The surface that this nanobody covers on Aspergillus Nup85, a nuclear pore protein, combines helices bearing aromatic side chains with loops rich in acidic residues. All structures here, and every gain or loss in binding, are computed predictions that no measurement has confirmed.

Target sequence: MSSLHLELRDDDPWFIEEKIFQVLLDYLQNPTASPAPTAQALDRLFPANRPDEDQLAGEPREDPGSFLWHFWGVVHNVAQQIPYTAPEQDRLAELIKALKDLSSQTKTVYMASWDQTFDLWGDLPMLGPTFREMYDRMVSLTDEEEREHWQSLNAYAARLTRDGSADLILFAKYAVEGMLAEDLEQGLVDNVLRCILECRIAVAAEWVIHCGQRLVAQEDGGIDTENWQRCKERFSDVSDNGSMSPETQERAQKAKQVMEALQPG

Starting nanobody: EVQLVESGGGLVQPGGSLTLSCAASGFTVSSSFMAWYRQAPGKKRELVAFITLGGGTSYMDSVKGRFTISRDNAKNSVYLQMNSLRAEDTAVYYCAAKVIGLQSRSWGQGTLVTVSS

Predicted structure:
Amino acid sequence: MSSLHLELRDDDPWFIEEKIFQVLLDYLQNPTASPAPTAQALDRLFPANRPDEDQLAGEPREDPGSFLWHFWGVVHNVAQQIPYTAPEQDRLAELIKALKDLSSQTKTVYMASWDQTFDLWGDLPMLGPTFREMYDRMVSLTDEEEREHWQSLNAYAARLTRDGSADLILFAKYAVEGMLAEDLEQGLVDNVLRCILECRIAVAAEWVIHCGQRLVAQEDGGIDTENWQRCKERFSDVSDNGSMSPETQERAQKAKQVMEALQPG
Amino acid sequence: EVQLVESGGGLVQPGGSLTLSCAASGFTVSSSFMAWYRQAPGKKRELVAFITLGGGTSYMDSVKGRFTISRDNAKNSVYLQMNSLRAEDTAVYYCAAKVIGLQSRSWGQGTLVTVSS
């Protein structure tokens, strides 16, 4: 699938950010590229492993925490550019899982900012904090590009949570609450409000589709039986609502089907 | 919103010292790349010092041994201690942050340092 257009989206990138981006781009643009060799290529960019040709003269070799900050920043930025249902979202999640699987081949790293030692890839340190920073920066759903990035970022997080690569389930609760707080009739009064409503519905649907088993369990990050039923009713109403776009109706229907297969008890 | 507010600039004699402060809001300095830049009249803005997430520091050659960048996570602030100041250090000093999710660096408004007898 070569229609995907990805940008680094950084006016003044470090050389290592450019190298990380190029590895991700090559992988995502080639549907036959395997996650494991790509994960190994990313590991070779880690400062201790980095060959001299991948180091710009005059830039310092950064500490592990600084590398991971750059690394996850690029990964999350790429993730928000992939359409939320595109196969490249799955391929990116597979790559991150493949990185996590390198834990048997890599060493621990000390992170001075946390005064802690982590498994470099087994713990995926910095993923959570950098994701939270990006999530908290989203400013307005009145802008179409911001809505698209929001859908993509949540779909990415839902896949990582589904795979056990990261635990981002708190953001699923935010998504469900955000959808349930909307008045369906008021959201249909004009085109901008409808687009915002549809964005919130799509985001909540993606979390349910990918993480429904976890959400129904009513443990850390789950939702209670009353809110589960409210979600199922909302998705049913949306799937039958001709004022909604066909895409929104389809995702709501799929989320409803997932919820019908899972019972809180 | 991201905001950076510099303070501590002023007039100082050659050989003197100043401490510049940068108070940050809208993000966490300990999880961001923080730097000081300066711009002298008629010159390009240049990187003076930066501090990494791990606490490592880097300096331009002309200020090594005289300037020290540091960070106070509790106050969400970054500092530049400037010692043995020279006339050539006269410039507007800017705090800058590279923040996750922003396409461009965030800049403060600057604080003027004048080194003159």

Numbering runs sequentially along each chain, without an antibody scheme. Mutations are always in the binder, and each variant is built from and compared with the current lead, initially the starting nanobody.

What happens with F33Y and K98Y, when F33 in CDR1 rests against target W14, W69 and H70, and K98 in CDR3 touches target W69 and forms salt bridges to D10 and E17?

The variant is expected to be a much weaker binder and cannot be placed reliably on the target. Losing the positive charge is a plausible cause, although the added hydroxyl at 33 may contribute.

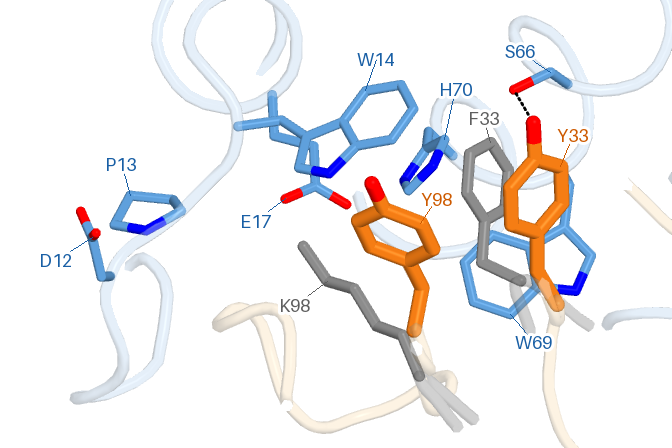
K98Y and F33Y, with old side chains gray, new ones orange and target residues, including W14, E17 and W69, blue. Throughout, dashed lines are the polar contacts of just the one model drawn; a bond that most other predictions lack is treated as absent in the text.

In CDR1, the S31 backbone hydrogen-bonds to target W69. In CDR2, L53 lies against target S66 and W69, its backbone bonding to S66 and S113. How do S31N and L53I fare?

An about equally strong binder is expected, so the current lead stays. N31 grazes target W69 and E133, while I53 meets W69, M126 and P129 and keeps the S113 bond. Binder G54 and G55 also gain backbone bonds to S113. Isoleucine probably preserves leucine's hydrophobic role.

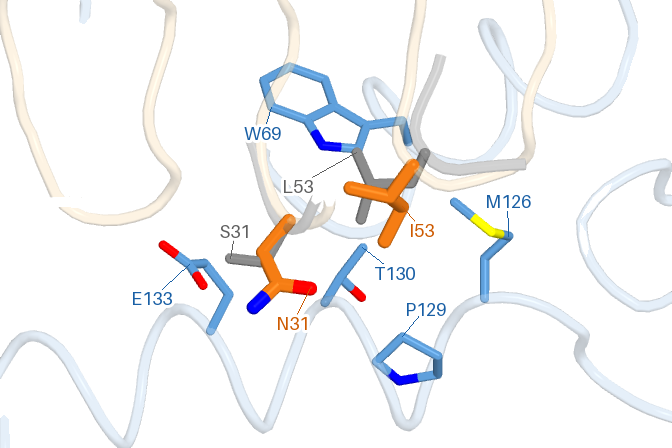
L53I and S31N beside target W69, M126, P129 and E133.

What if that leucine shrinks through L53S, while S104R replaces a CDR3 serine that hydrogen-bonds to target D11?

This pair is expected to make a weaker binder, with no dependable pose. Lost hydrophobic contact at 53, a disrupted bond at 104, or both could be responsible.

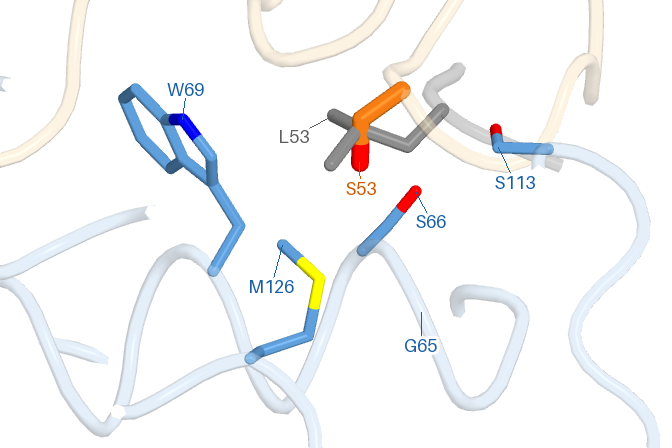
L53S near target S66, W69 and M126.

Consider K98E alone. What follows from reversing the charge that pairs with target D10 and E17?

A much weaker binder is expected, and its placement is uncertain. Glutamate would probably repel the carboxylates that lysine attracts.

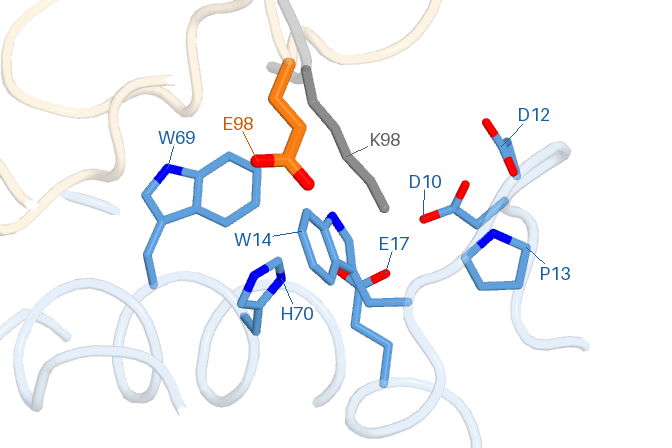
K98E near target D10, E17 and W69.

K98V makes the same salt-bridging position neutral, while Q103K puts a positive charge where glutamine lies along target R9, D10 and D11 and hydrogen-bonds to D11. What is the net effect?

The variant is expected to be a much weaker binder, again without a reliable pose. Q103K cannot be judged separately, but every variant lacking K98 fares badly, suggesting that this lysine's position and charge matter.

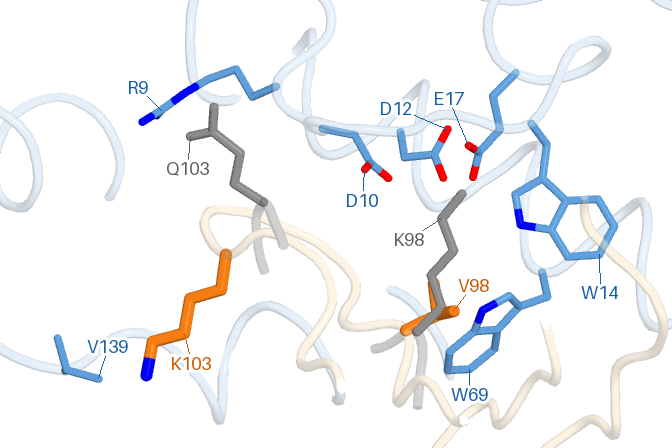
K98V and Q103K with target R9, D10, E17 and W69.

How does the interface respond to F33W and F50W, given that F33 touches target W14, W69 and H70, and F50 in CDR2 touches W14 and P60?

The result is expected to be a stronger binder and becomes the current lead. W33 keeps the same partners, while W50 lies against target P60 and E62. Binder G54 and G55 gain backbone bonds to target S113, although Q103 loses its packing against D11. The larger rings may fill the interface better, but neither can be credited alone.

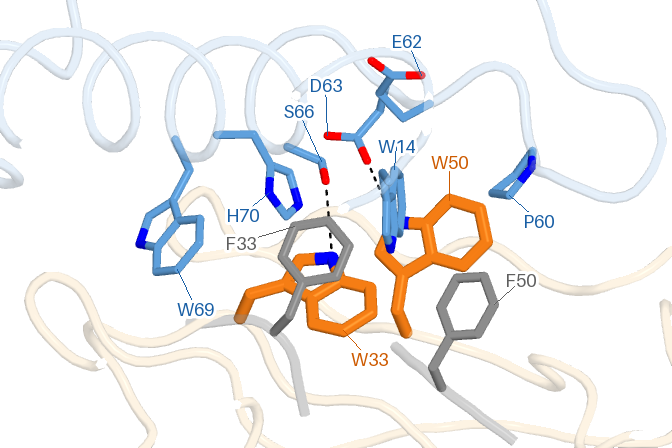
F33W and F50W among target W14, P60, E62, W69 and H70.

I100 in CDR3 nestles among target W69, T130, E133 and M134. What does I100D do?

It is expected to give a much weaker binder, with no trustworthy pose. Aspartate likely sacrifices hydrophobic packing while bringing a negative charge close to target E133.

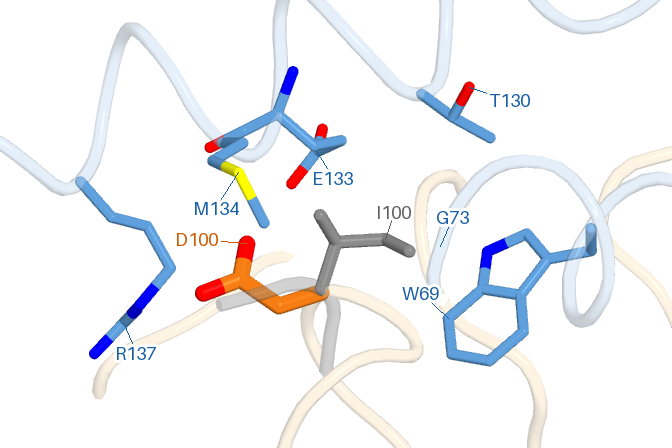
I100D with target W69, T130, E133 and M134.

On either side of that isoleucine, V99 brushes target W69 and R137, and L102 leans on R137. What comes of V99A with L102Y?

A weaker binder is expected. A99 now packs against target R137 and I100 reaches G73, but Y102 only skims R9 and R137, and binder Q103 loses a hydrogen bond to D11. These losses may outweigh the gains.

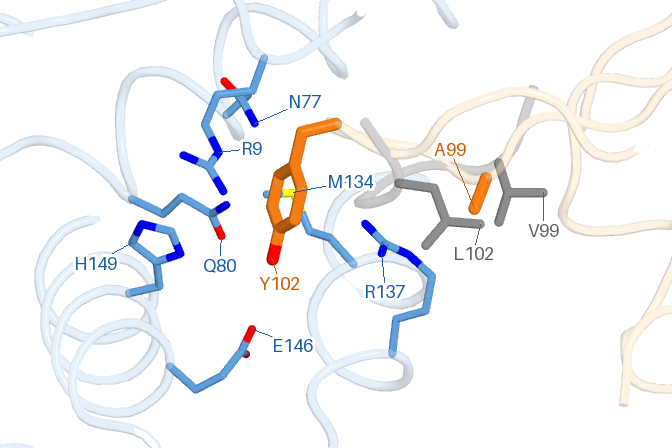
L102Y and V99A near target R9, M134 and R137.

S104 hydrogen-bonds to the acidic target residue D11. How does S104K compare?

This variant is expected to be a weaker binder. K104 makes only marginal contact with D11, and neighbouring Q103 also loses a hydrogen bond to it. A short, well-placed hydroxyl apparently suits this spot better than a long cation, consistent with the variant carrying S104R.

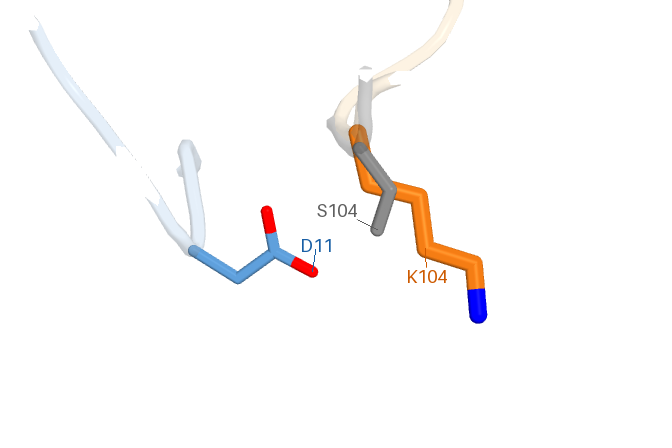
S104K beside target D11.

The backbone of G54 in CDR2 bonds to target S113, while R105 in CDR3 holds target D12 through packing, a salt bridge and a bond to its backbone. What results from G54L with R105E?

The expectation is a much weaker binder, whose pose is unresolved. Glutamate could repel D12, and leucine could crowd the loop around S113.

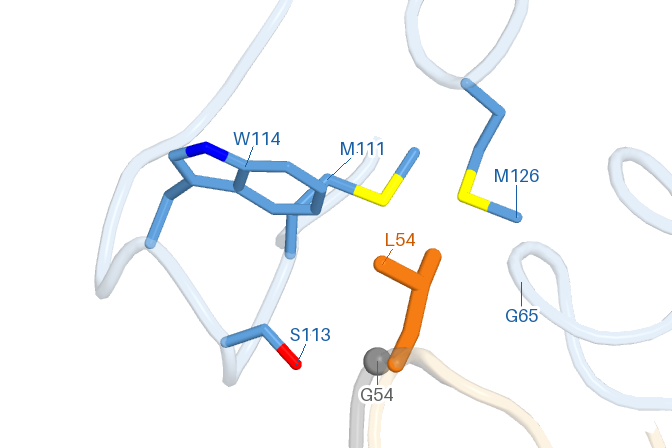
G54L near target M111, S113 and W114.

S58 in CDR2 makes only glancing contact with target D63. What is the effect of S58R?

A much weaker binder is expected, and no convincing pose emerges. The serine's slight contact does not explain so large a change.

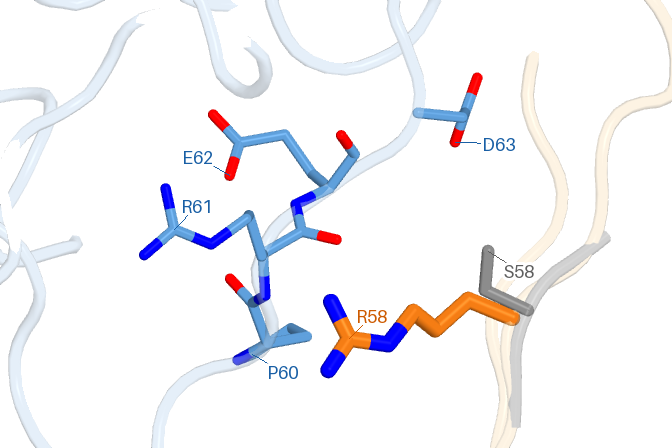
S58R alongside target P60, R61, E62 and D63.

What about G54L by itself, replacing the glycine that bonds to target S113 while leaving R105 intact?

It is expected to be a much weaker binder, with no settled pose. Glycine probably allows a close approach or backbone shape that leucine cannot match. Since G54L suffices for a large loss, the separate effect of R105E remains unknown.

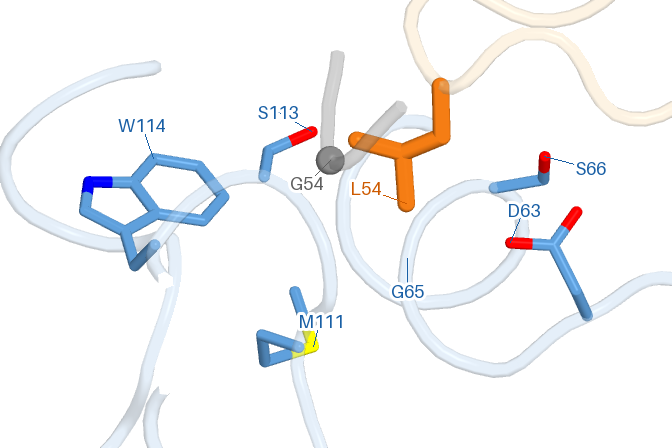
G54L with target G65, S66, S113 and W114.

In the current lead, T52 in CDR2 rests against target S66. Where does T52H take the design?

The variant is expected to be a stronger binder and takes over as the current lead. H52 hydrogen-bonds to target D63 and the S66 backbone and packs against G65 and S66, while binder Q103 regains its packing on D11. Histidine's ring, with two polar nitrogens, seems suited to bridging these partners.

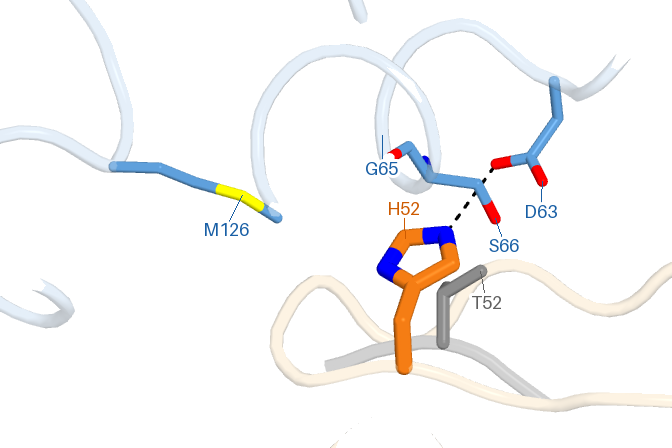
T52H beside target D63, G65 and S66.

With H52 present, S58 hydrogen-bonds to target D63, and L102 still leans on target R137. What happens with S58R and L102I together?

A much stronger binder is expected, and both mutations enter the current lead. R58 bonds to the backbone of target R61, and I102 keeps the R137 contact. Binder W50, H52 and L53 gain packing against target S66, D63 and W69 respectively, though W50 loses a hydrogen bond to S66 and K98 its salt bridge to D10. Because S58R alone fares badly with T52, H52 may help accommodate the arginine, but L102I could also drive the gain.

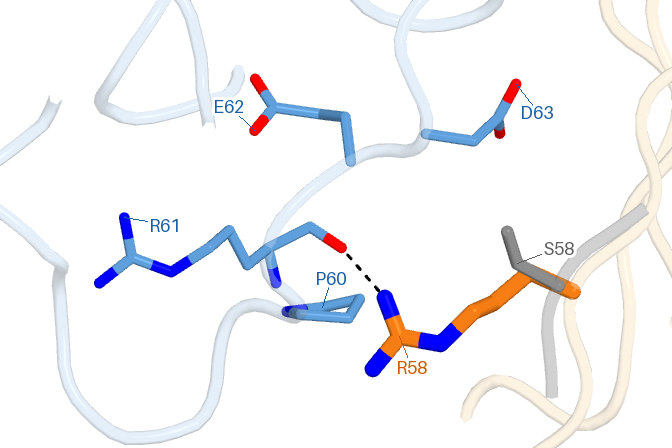
S58R near target P60, R61, E62 and D63.

H52 now contacts target D63, G65 and S66, while L53 sits against target W69, W114, M126 and P129. How do the smaller side chains of H52V and L53S perform?

They are expected to make a much weaker binder, and the pose shifts. V52 touches target S66 and W69, and S53 hydrogen-bonds to W69 and E133. Binder W33 and W50 gain contacts with target H70, but W33 loses W14 and its S66 bond, and S31 loses its W69 bond. The new contacts apparently cannot replace histidine's bridge and leucine's packing.

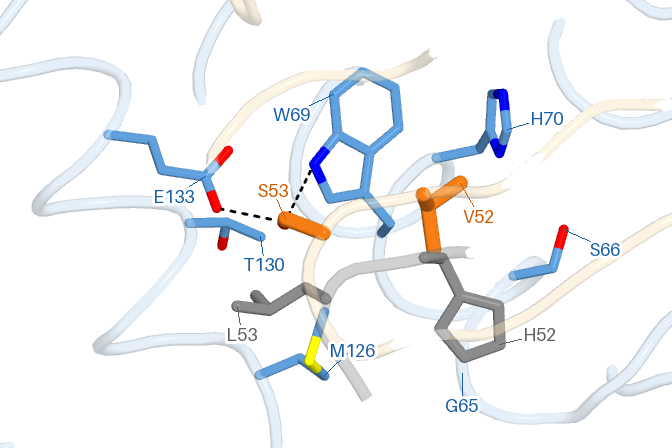
H52V and L53S among target S66, W69, M126 and E133.

What follows from S31D and H52F, where S31 bonds through its backbone to target W69 and touches E133, and H52 bonds to target D63 and S66?

This variant is expected to be a much weaker binder and has no reliable placement. Phenylalanine lacks histidine's hydrogen-bonding atoms, and aspartate may repel E133, so either could be at fault.

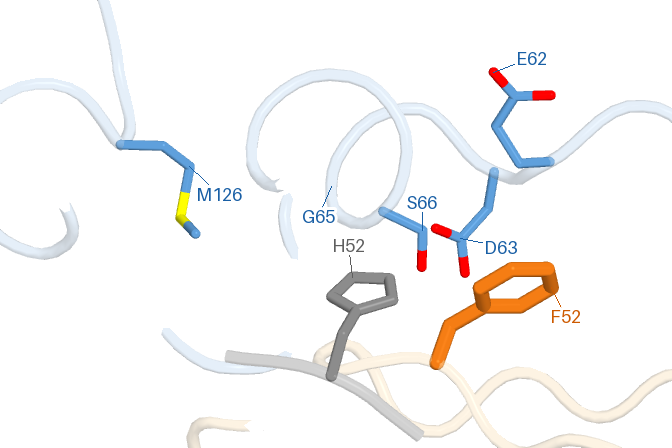
H52F near target D63, G65 and S66.

The best design overall carries F33W, F50W, T52H, S58R and L102I, and is expected to be a much stronger binder than the starting nanobody.

Its sequence: EVQLVESGGGLVQPGGSLTLSCAASGFTVSSSWMAWYRQAPGKKRELVAWIHLGGGTRYMDSVKGRFTISRDNAKNSVYLQMNSLRAEDTAVYYCAAKVIGIQSRSWGQGTLVTVSS

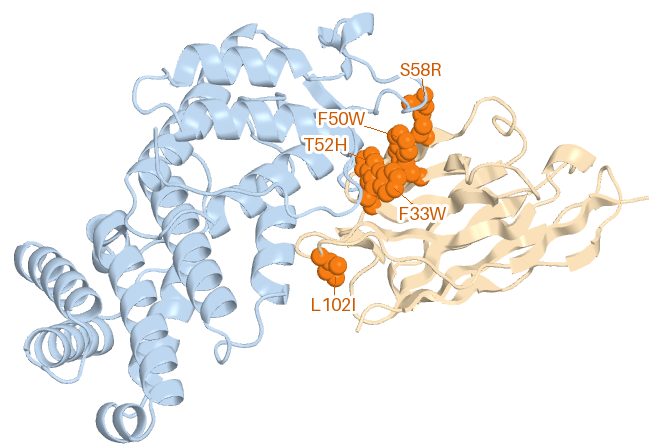
The whole final complex, with the target pale blue, the binder pale orange and side chains that differ from the start as orange spheres.

Against this target, the predictions favor large aromatics at binder positions 33 and 50, tested only as a pair, covering target W14, P60, W69 and H70. They favor aliphatic side chains at 53 and 100 around target W69, and at 102 against R137. CDR2 does best with histidine at 52 bridging target D63 and S66, and glycine at 54 beside S113. Arginine at 58 is supported only alongside H52 and I102.

Facing the target's acidic residues, the predictions favor lysine at 98 for E17 and serine at 104 for D11, with binder Q103 and R105 retained, though neither is changed in isolation. They argue against replacing K98, burying an acid at 100, adding bulk at 54, or putting a long cation at 104 merely because an aspartate lies nearby.